Mutating an antibody Fv against a DUF2283 domain-containing protein

The target is a DUF2283 domain-containing protein from Cyanophyceae: MKIKYDPEVDVLCITLKDVDIEESGEENPGIILDYDRKGQVIGIEILQASKRIDNPQAIEYQILPTSMETMIEPVT

The starting Fv has a heavy chain (HC) and a light chain (LC), each numbered sequentially: VH: QVQLVQSGAEVKKPGASVKVSCKAFGYTFLAYHIHWVRQAPGQGLEWVGWINPYRGITNYAQKFQGRVTMTRDTSISTAYMELSRLRSDDTAVYYCARDDLVDRSFDIWGQGTMVTVSS VL: DIQMTQSPSSVSASVGDRVTIACRASESIRDNLNWYQQRPGKAPQLLIYAADTLQSGVPSRFSGSGSGTDFTLTINSLQPEDFATYYCQQSRFGPLTFGGGTKLEIK

All structures and binding changes here are computational predictions, not measurements.

HC H33->F is worth a look, because it is predicted to impair binding severely. The histidine hydrogen-bonds to target E26 and rests against E26 and P29, whereas the variant cannot be placed reliably. Phenylalanine's lack of a polar group may suit this acidic neighbourhood poorly. The starting design remains the baseline.

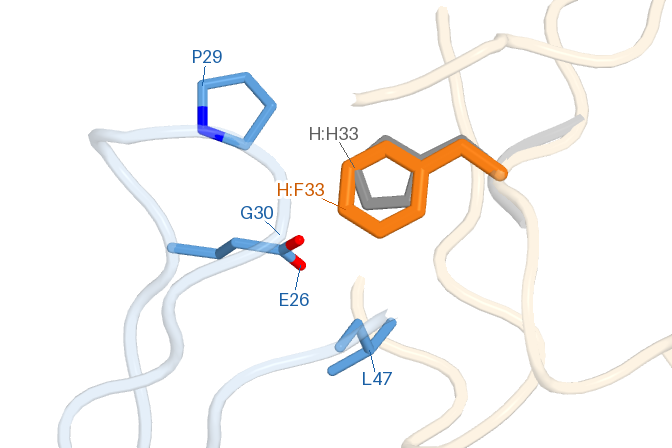
HC H33->F is laid onto the earlier pose near target E26, P29, G30 and L47, with the old side chain gray, the new orange and the target blue. Throughout, dashed lines are the polar contacts of just the one model drawn; the discussion ignores those that don't recur across predictions.

For the HC R55->Y variant, the modelled interface binds worse. Arginine forms salt bridges with target D34 and E45, hydrogen-bonds to S24 and lies against I32. Tyrosine yields no trustworthy complex, plausibly because it cannot balance those acids.

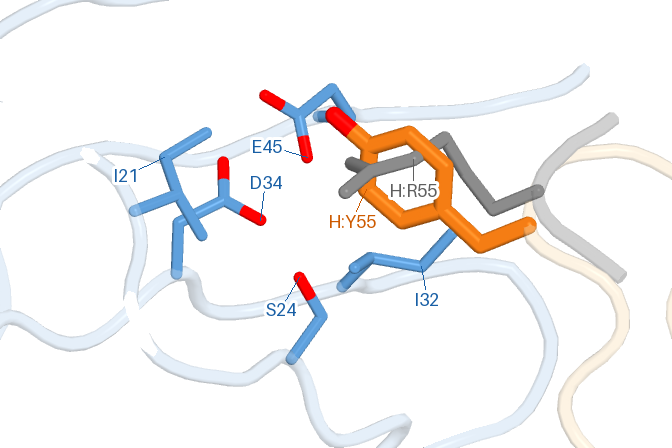
HC R55->Y is shown with target S24, I32, D34 and E45.

Predicted binding, given HC W50->K, drops. Tryptophan leans on target E26. Lysine could in principle pair with that glutamate, but its placement is uncertain, and a nearby positive charge alone seems insufficient.

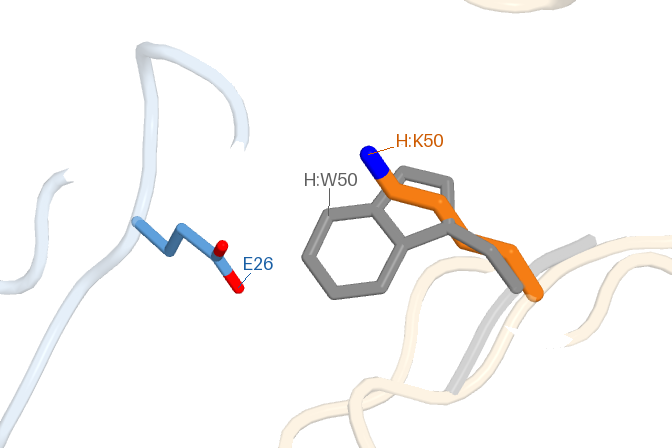
HC W50->K is shown with target E26.

HC A31->K with W50->R is neutral for computed binding. HC K31 keeps the backbone hydrogen bond to target Q48 and reaches V9, while HC R50 replaces packing with a salt bridge to target E26. HC Y54 gains target I32 and HC Y32 loses target Q48. These changes may offset one another, and the baseline stands.

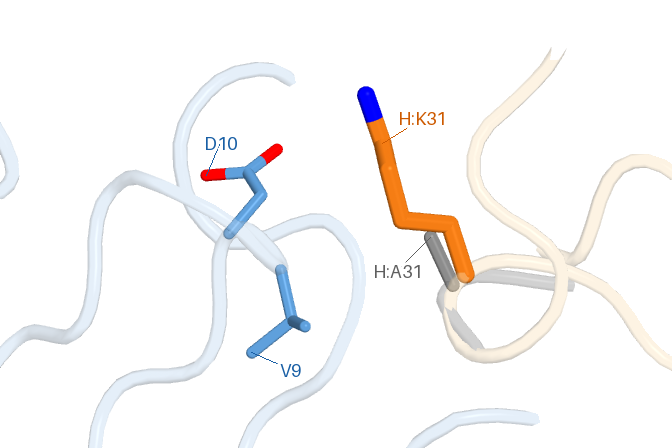
HC A31->K is shown with target V9 and D10.

HC A31->K with R104->M merits attention, because it improves predicted binding. The lysine meets target V9 and D10 and retains the backbone bond to Q48, while methionine touches P29 as arginine did. HC Y54 gains contact with target I32 and a hydrogen bond to E45, though HC H33 stops packing against target E26. Neither mutation is tested alone, and both enter the baseline.

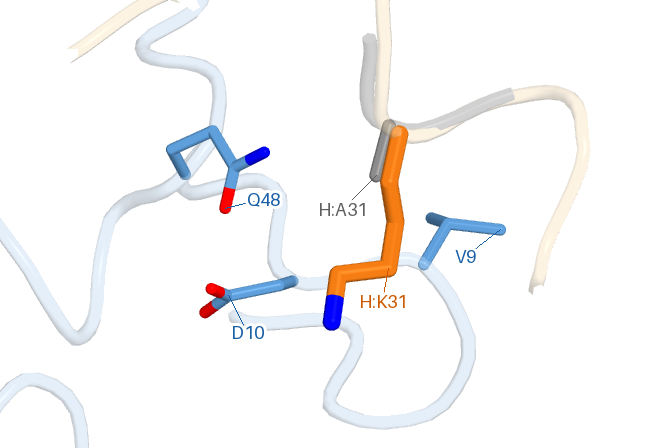
HC A31->K is shown with target V9, D10 and Q48.

With HC H33->D, W50->R and D99->F, the interface is predicted to bind better. Arginine again forms a salt bridge with target E26, while aspartate gives up the histidine's hydrogen bond and puts a like charge near that glutamate. HC F99 grazes target P29, where its predecessor had no lasting contact. HC K31 gains a salt bridge to target D10, and HC N52 loses its hydrogen bond to target E26. The arginine may make the new acid tolerable, but the contributions cannot be separated. All three are carried forward.

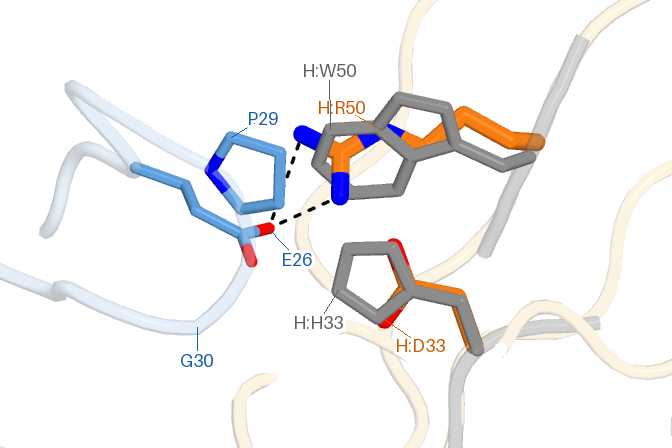
HC H33->D and W50->R are shown with target E26, P29 and G30.

Expected binding, given HC R55->F, I57->L and L101->F, drops sharply, and no reliable pose emerges. In the baseline, the arginine pairs with target D34 and E45, the isoleucine covers the strand from S24 to E26, and the leucine sits among P29, G30, L47 and Q48. Lost charge or altered shape could be responsible, and the set is discarded.

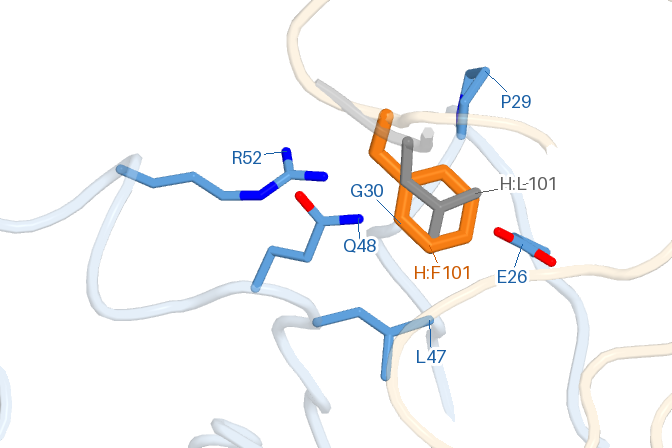
HC L101->F is shown with target P29, G30, L47 and Q48.

HC S105->D is neutral for predicted binding. Neither residue holds a steady contact with the target, which probably explains the indifference. A backbone hydrogen bond to target Q48 passes from HC L101 to HC K31, and the serine stays.

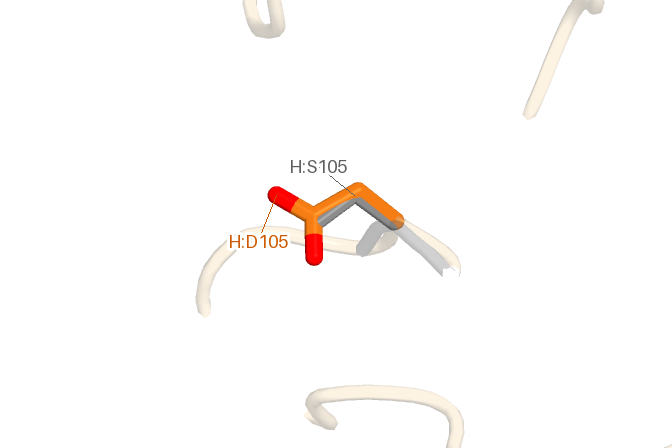
HC S105->D is shown with no target residue close enough to draw.

HC L101->I deserves a look, because it greatly weakens modelled binding. Isoleucine still touches target G30, L47 and Q48, but loses P29 and the backbone hydrogen bonds to Q48 and R52. The salt bridge from HC D103 to target K51 also disappears. Branching closer to the backbone may disturb how CDR-H3 sits, so hydrophobicity alone appears inadequate.

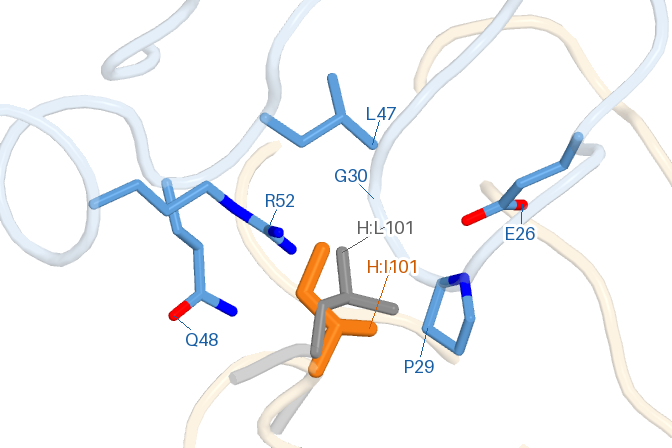
HC L101->I is shown with target P29, G30, L47, Q48 and R52.

For the variant with HC K31->A, R50->W and N52->D, the computed interface binds far worse, and its geometry is unresolved. The reversions remove the charges that pair with target D10 and E26, while aspartate adds an acid where asparagine touched E26. With HC D33 still present, repulsion is a plausible cause.

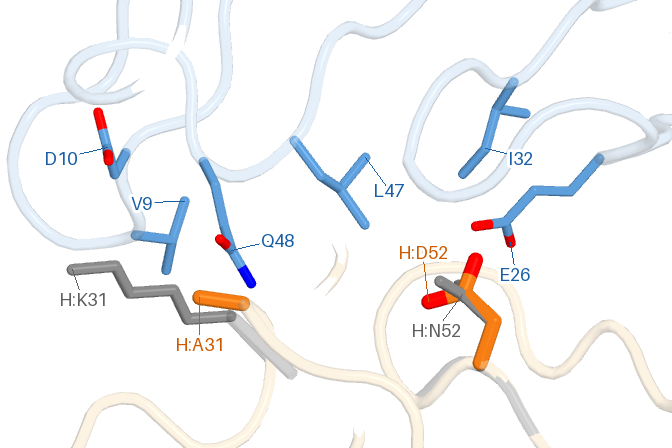
HC K31->A and N52->D are shown with target V9, D10, E26 and Q48.

Predicted binding, given HC L101->P, falls steeply. Leucine supplies both nonpolar packing and backbone hydrogen bonds to target Q48 and R52. Proline is shorter, lacks an amide hydrogen and constrains the loop, any of which could matter, but there is no dependable structure to examine.

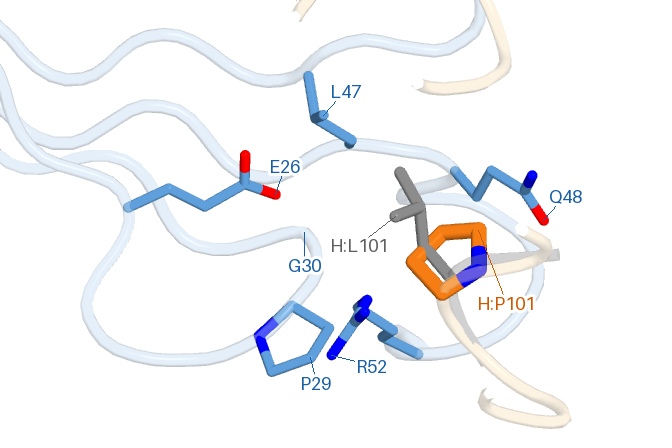
HC L101->P is shown with target P29, G30, L47, Q48 and R52.

HC N52->F with Y54->L is strongly unfavorable for modelled binding. The asparagine lies against target E26, and the tyrosine covers V11, E45 and L47 while hydrogen-bonding to E45. The variant finds no convincing placement. Crowding beside E26 and loss of the tyrosine's ring and hydroxyl are both possible reasons.

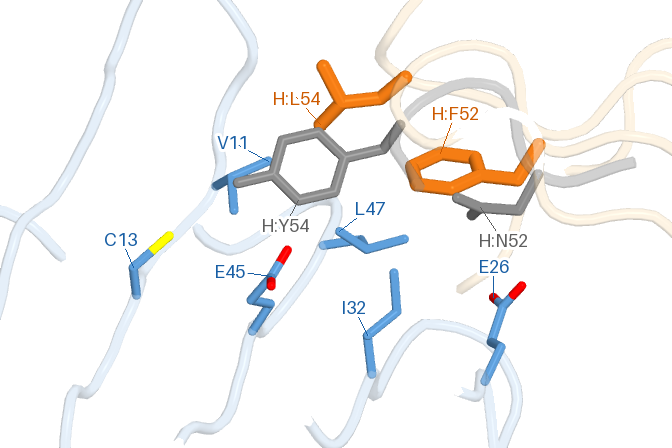
HC N52->F and Y54->L are shown with target V11, E26, E45 and L47.

HC L30->V with Y54->P is of interest, because it is expected to impair binding greatly. Valine preserves the contact with target V9, but proline keeps only L47, giving up V11 and E45. HC R55 also stops packing against target E45. The contacts point toward the lost tyrosine, although this step does not isolate it.

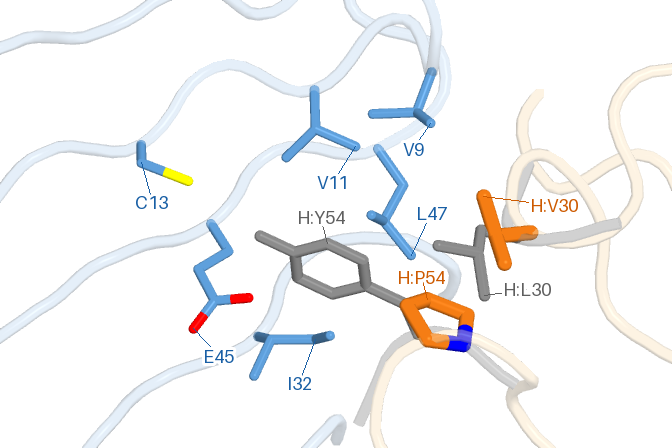
HC L30->V and Y54->P are shown with target V9, V11, E45 and L47.

For the LC G94->E variant, the interface is predicted to bind better. Neither residue at this CDR-L3 position makes steady contact with the target. Elsewhere, HC R50 adds packing against target E26, and HC Y32 loses target Q48. HC K31 trades its salt bridge to target D10 and packing against Q48 for contact with V9 and a backbone bond to Q48. These shifts do not clearly explain the gain, which may be indirect. The glutamate joins the baseline.

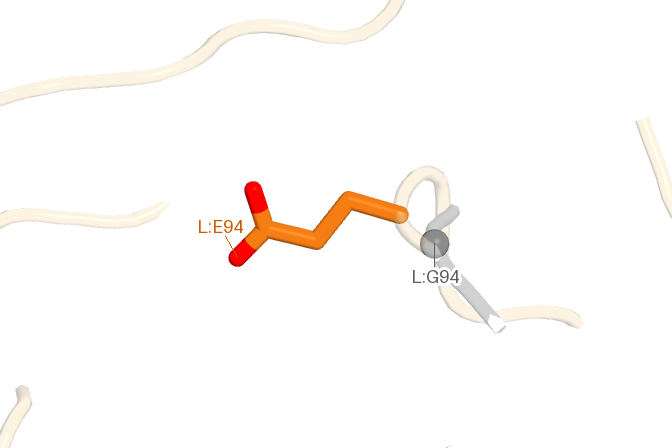
LC G94->E is shown with no target residue close enough to draw.

Computed binding, given HC I57->M and F99->V, drops sharply. Methionine keeps the isoleucine's contacts with target S24, G25 and I32. Valine loses P29, against which the phenylalanine now rests, and only brushes Q48. The backbone bond of HC L101 moves from target R52 to Q48. Poorer coverage of P29 may contribute, though either mutation could be responsible.

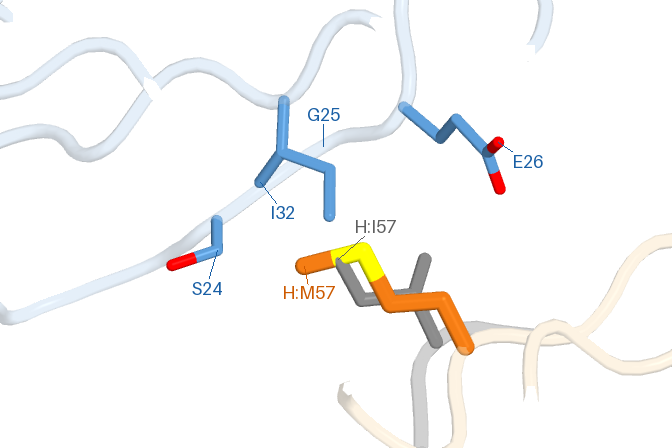
HC I57->M is shown with target S24, G25, E26 and I32.

HC D100->Q is unfavorable for predicted binding. A salt bridge with target K51 gives way to a hydrogen bond with Q48, and some packing against target V9, E26 and E45 is lost elsewhere. A neutral amide seems a poor substitute for the charge pair, and aspartate is retained.

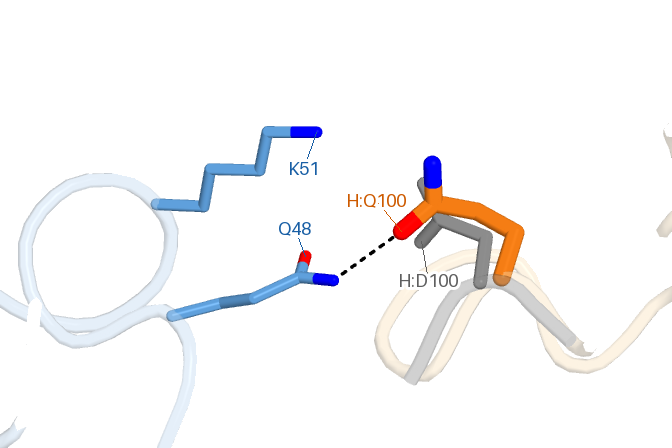
HC D100->Q is shown with target Q48 and K51.

HC K31->A with L101->D is worth examining, because it severely impairs modelled binding. Alanine loses target D10 and only skims V9, L47 and Q48. Aspartate gains a salt bridge to target R52 and hydrogen bonds to G30 and Q48, but leaves L47 and approaches the like charge of E26. HC D100 also loses its salt bridge to target K51. The new polar contacts apparently fail to repay these costs.

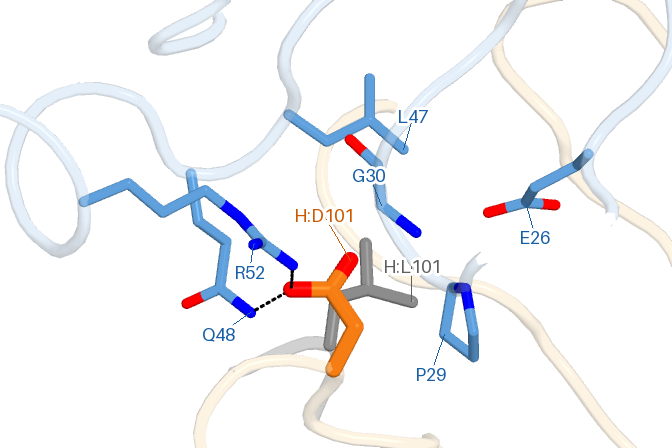
HC L101->D is shown with target E26, G30, L47, Q48 and R52.

With HC K31->T, N52->H and V102->Q, the predicted interface binds far worse. In the baseline, the lysine meets target V9 and D10, the asparagine touches E26, and the valine lies against Q48 and the helical K51 and R52. The variant has no credible pose, so the cause remains open.

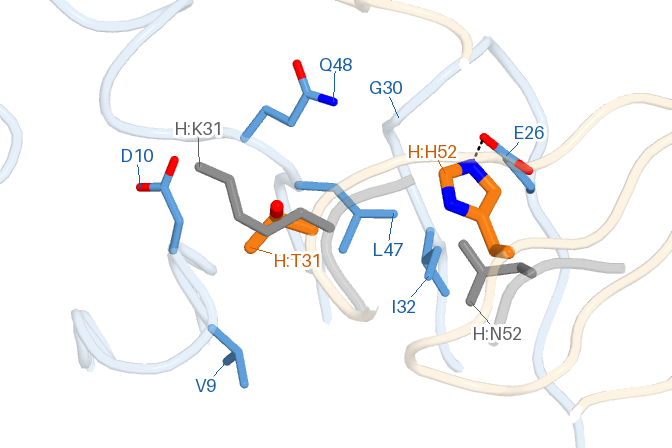
HC K31->T and N52->H are shown with target V9, D10, E26 and Q48.

The best design carries HC A31->K, H33->D, W50->R, D99->F and R104->M, together with LC G94->E. It is predicted to bind far better than the start, with moderate confidence in the modelled interface.

Its sequence is: VH: QVQLVQSGAEVKKPGASVKVSCKAFGYTFLKYDIHWVRQAPGQGLEWVGRINPYRGITNYAQKFQGRVTMTRDTSISTAYMELSRLRSDDTAVYYCARFDLVDMSFDIWGQGTMVTVSS VL: DIQMTQSPSSVSASVGDRVTIACRASESIRDNLNWYQQRPGKAPQLLIYAADTLQSGVPSRFSGSGSGTDFTLTINSLQPEDFATYYCQQSRFEPLTFGGGTKLEIK

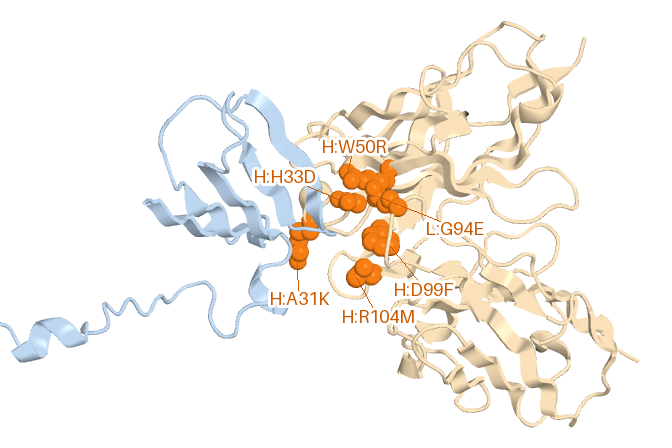
The final complex is shown with the target pale blue, the binder pale orange and the side chains that differ from the start as orange spheres.

The predictions favor an interface carried by the heavy chain, with charges that complement the target: HC R55 against target D34 and E45, and HC D100 against target K51. HC R50 beside target E26 and HC K31 beside target V9 and D10 are supported only in combination with other mutations. Nonpolar shape also appears to matter, with leucine at HC 101 between target P29 and L47, tyrosine at HC 54 over target V11, E45 and L47, and, less certainly, HC I57, F99, V102 and M104 around them. Glutamate is favored at LC 94 despite having no steady target contact.

The predictions disfavor isoleucine or proline at HC 101, aromatic replacements for HC R55, glutamine at HC 100 and, in the starting design, phenylalanine at HC 33 or lysine at HC 50. Aspartate at HC 101 and the tested replacements of HC N52 and Y54 also look best avoided, although that evidence comes only from combined mutations.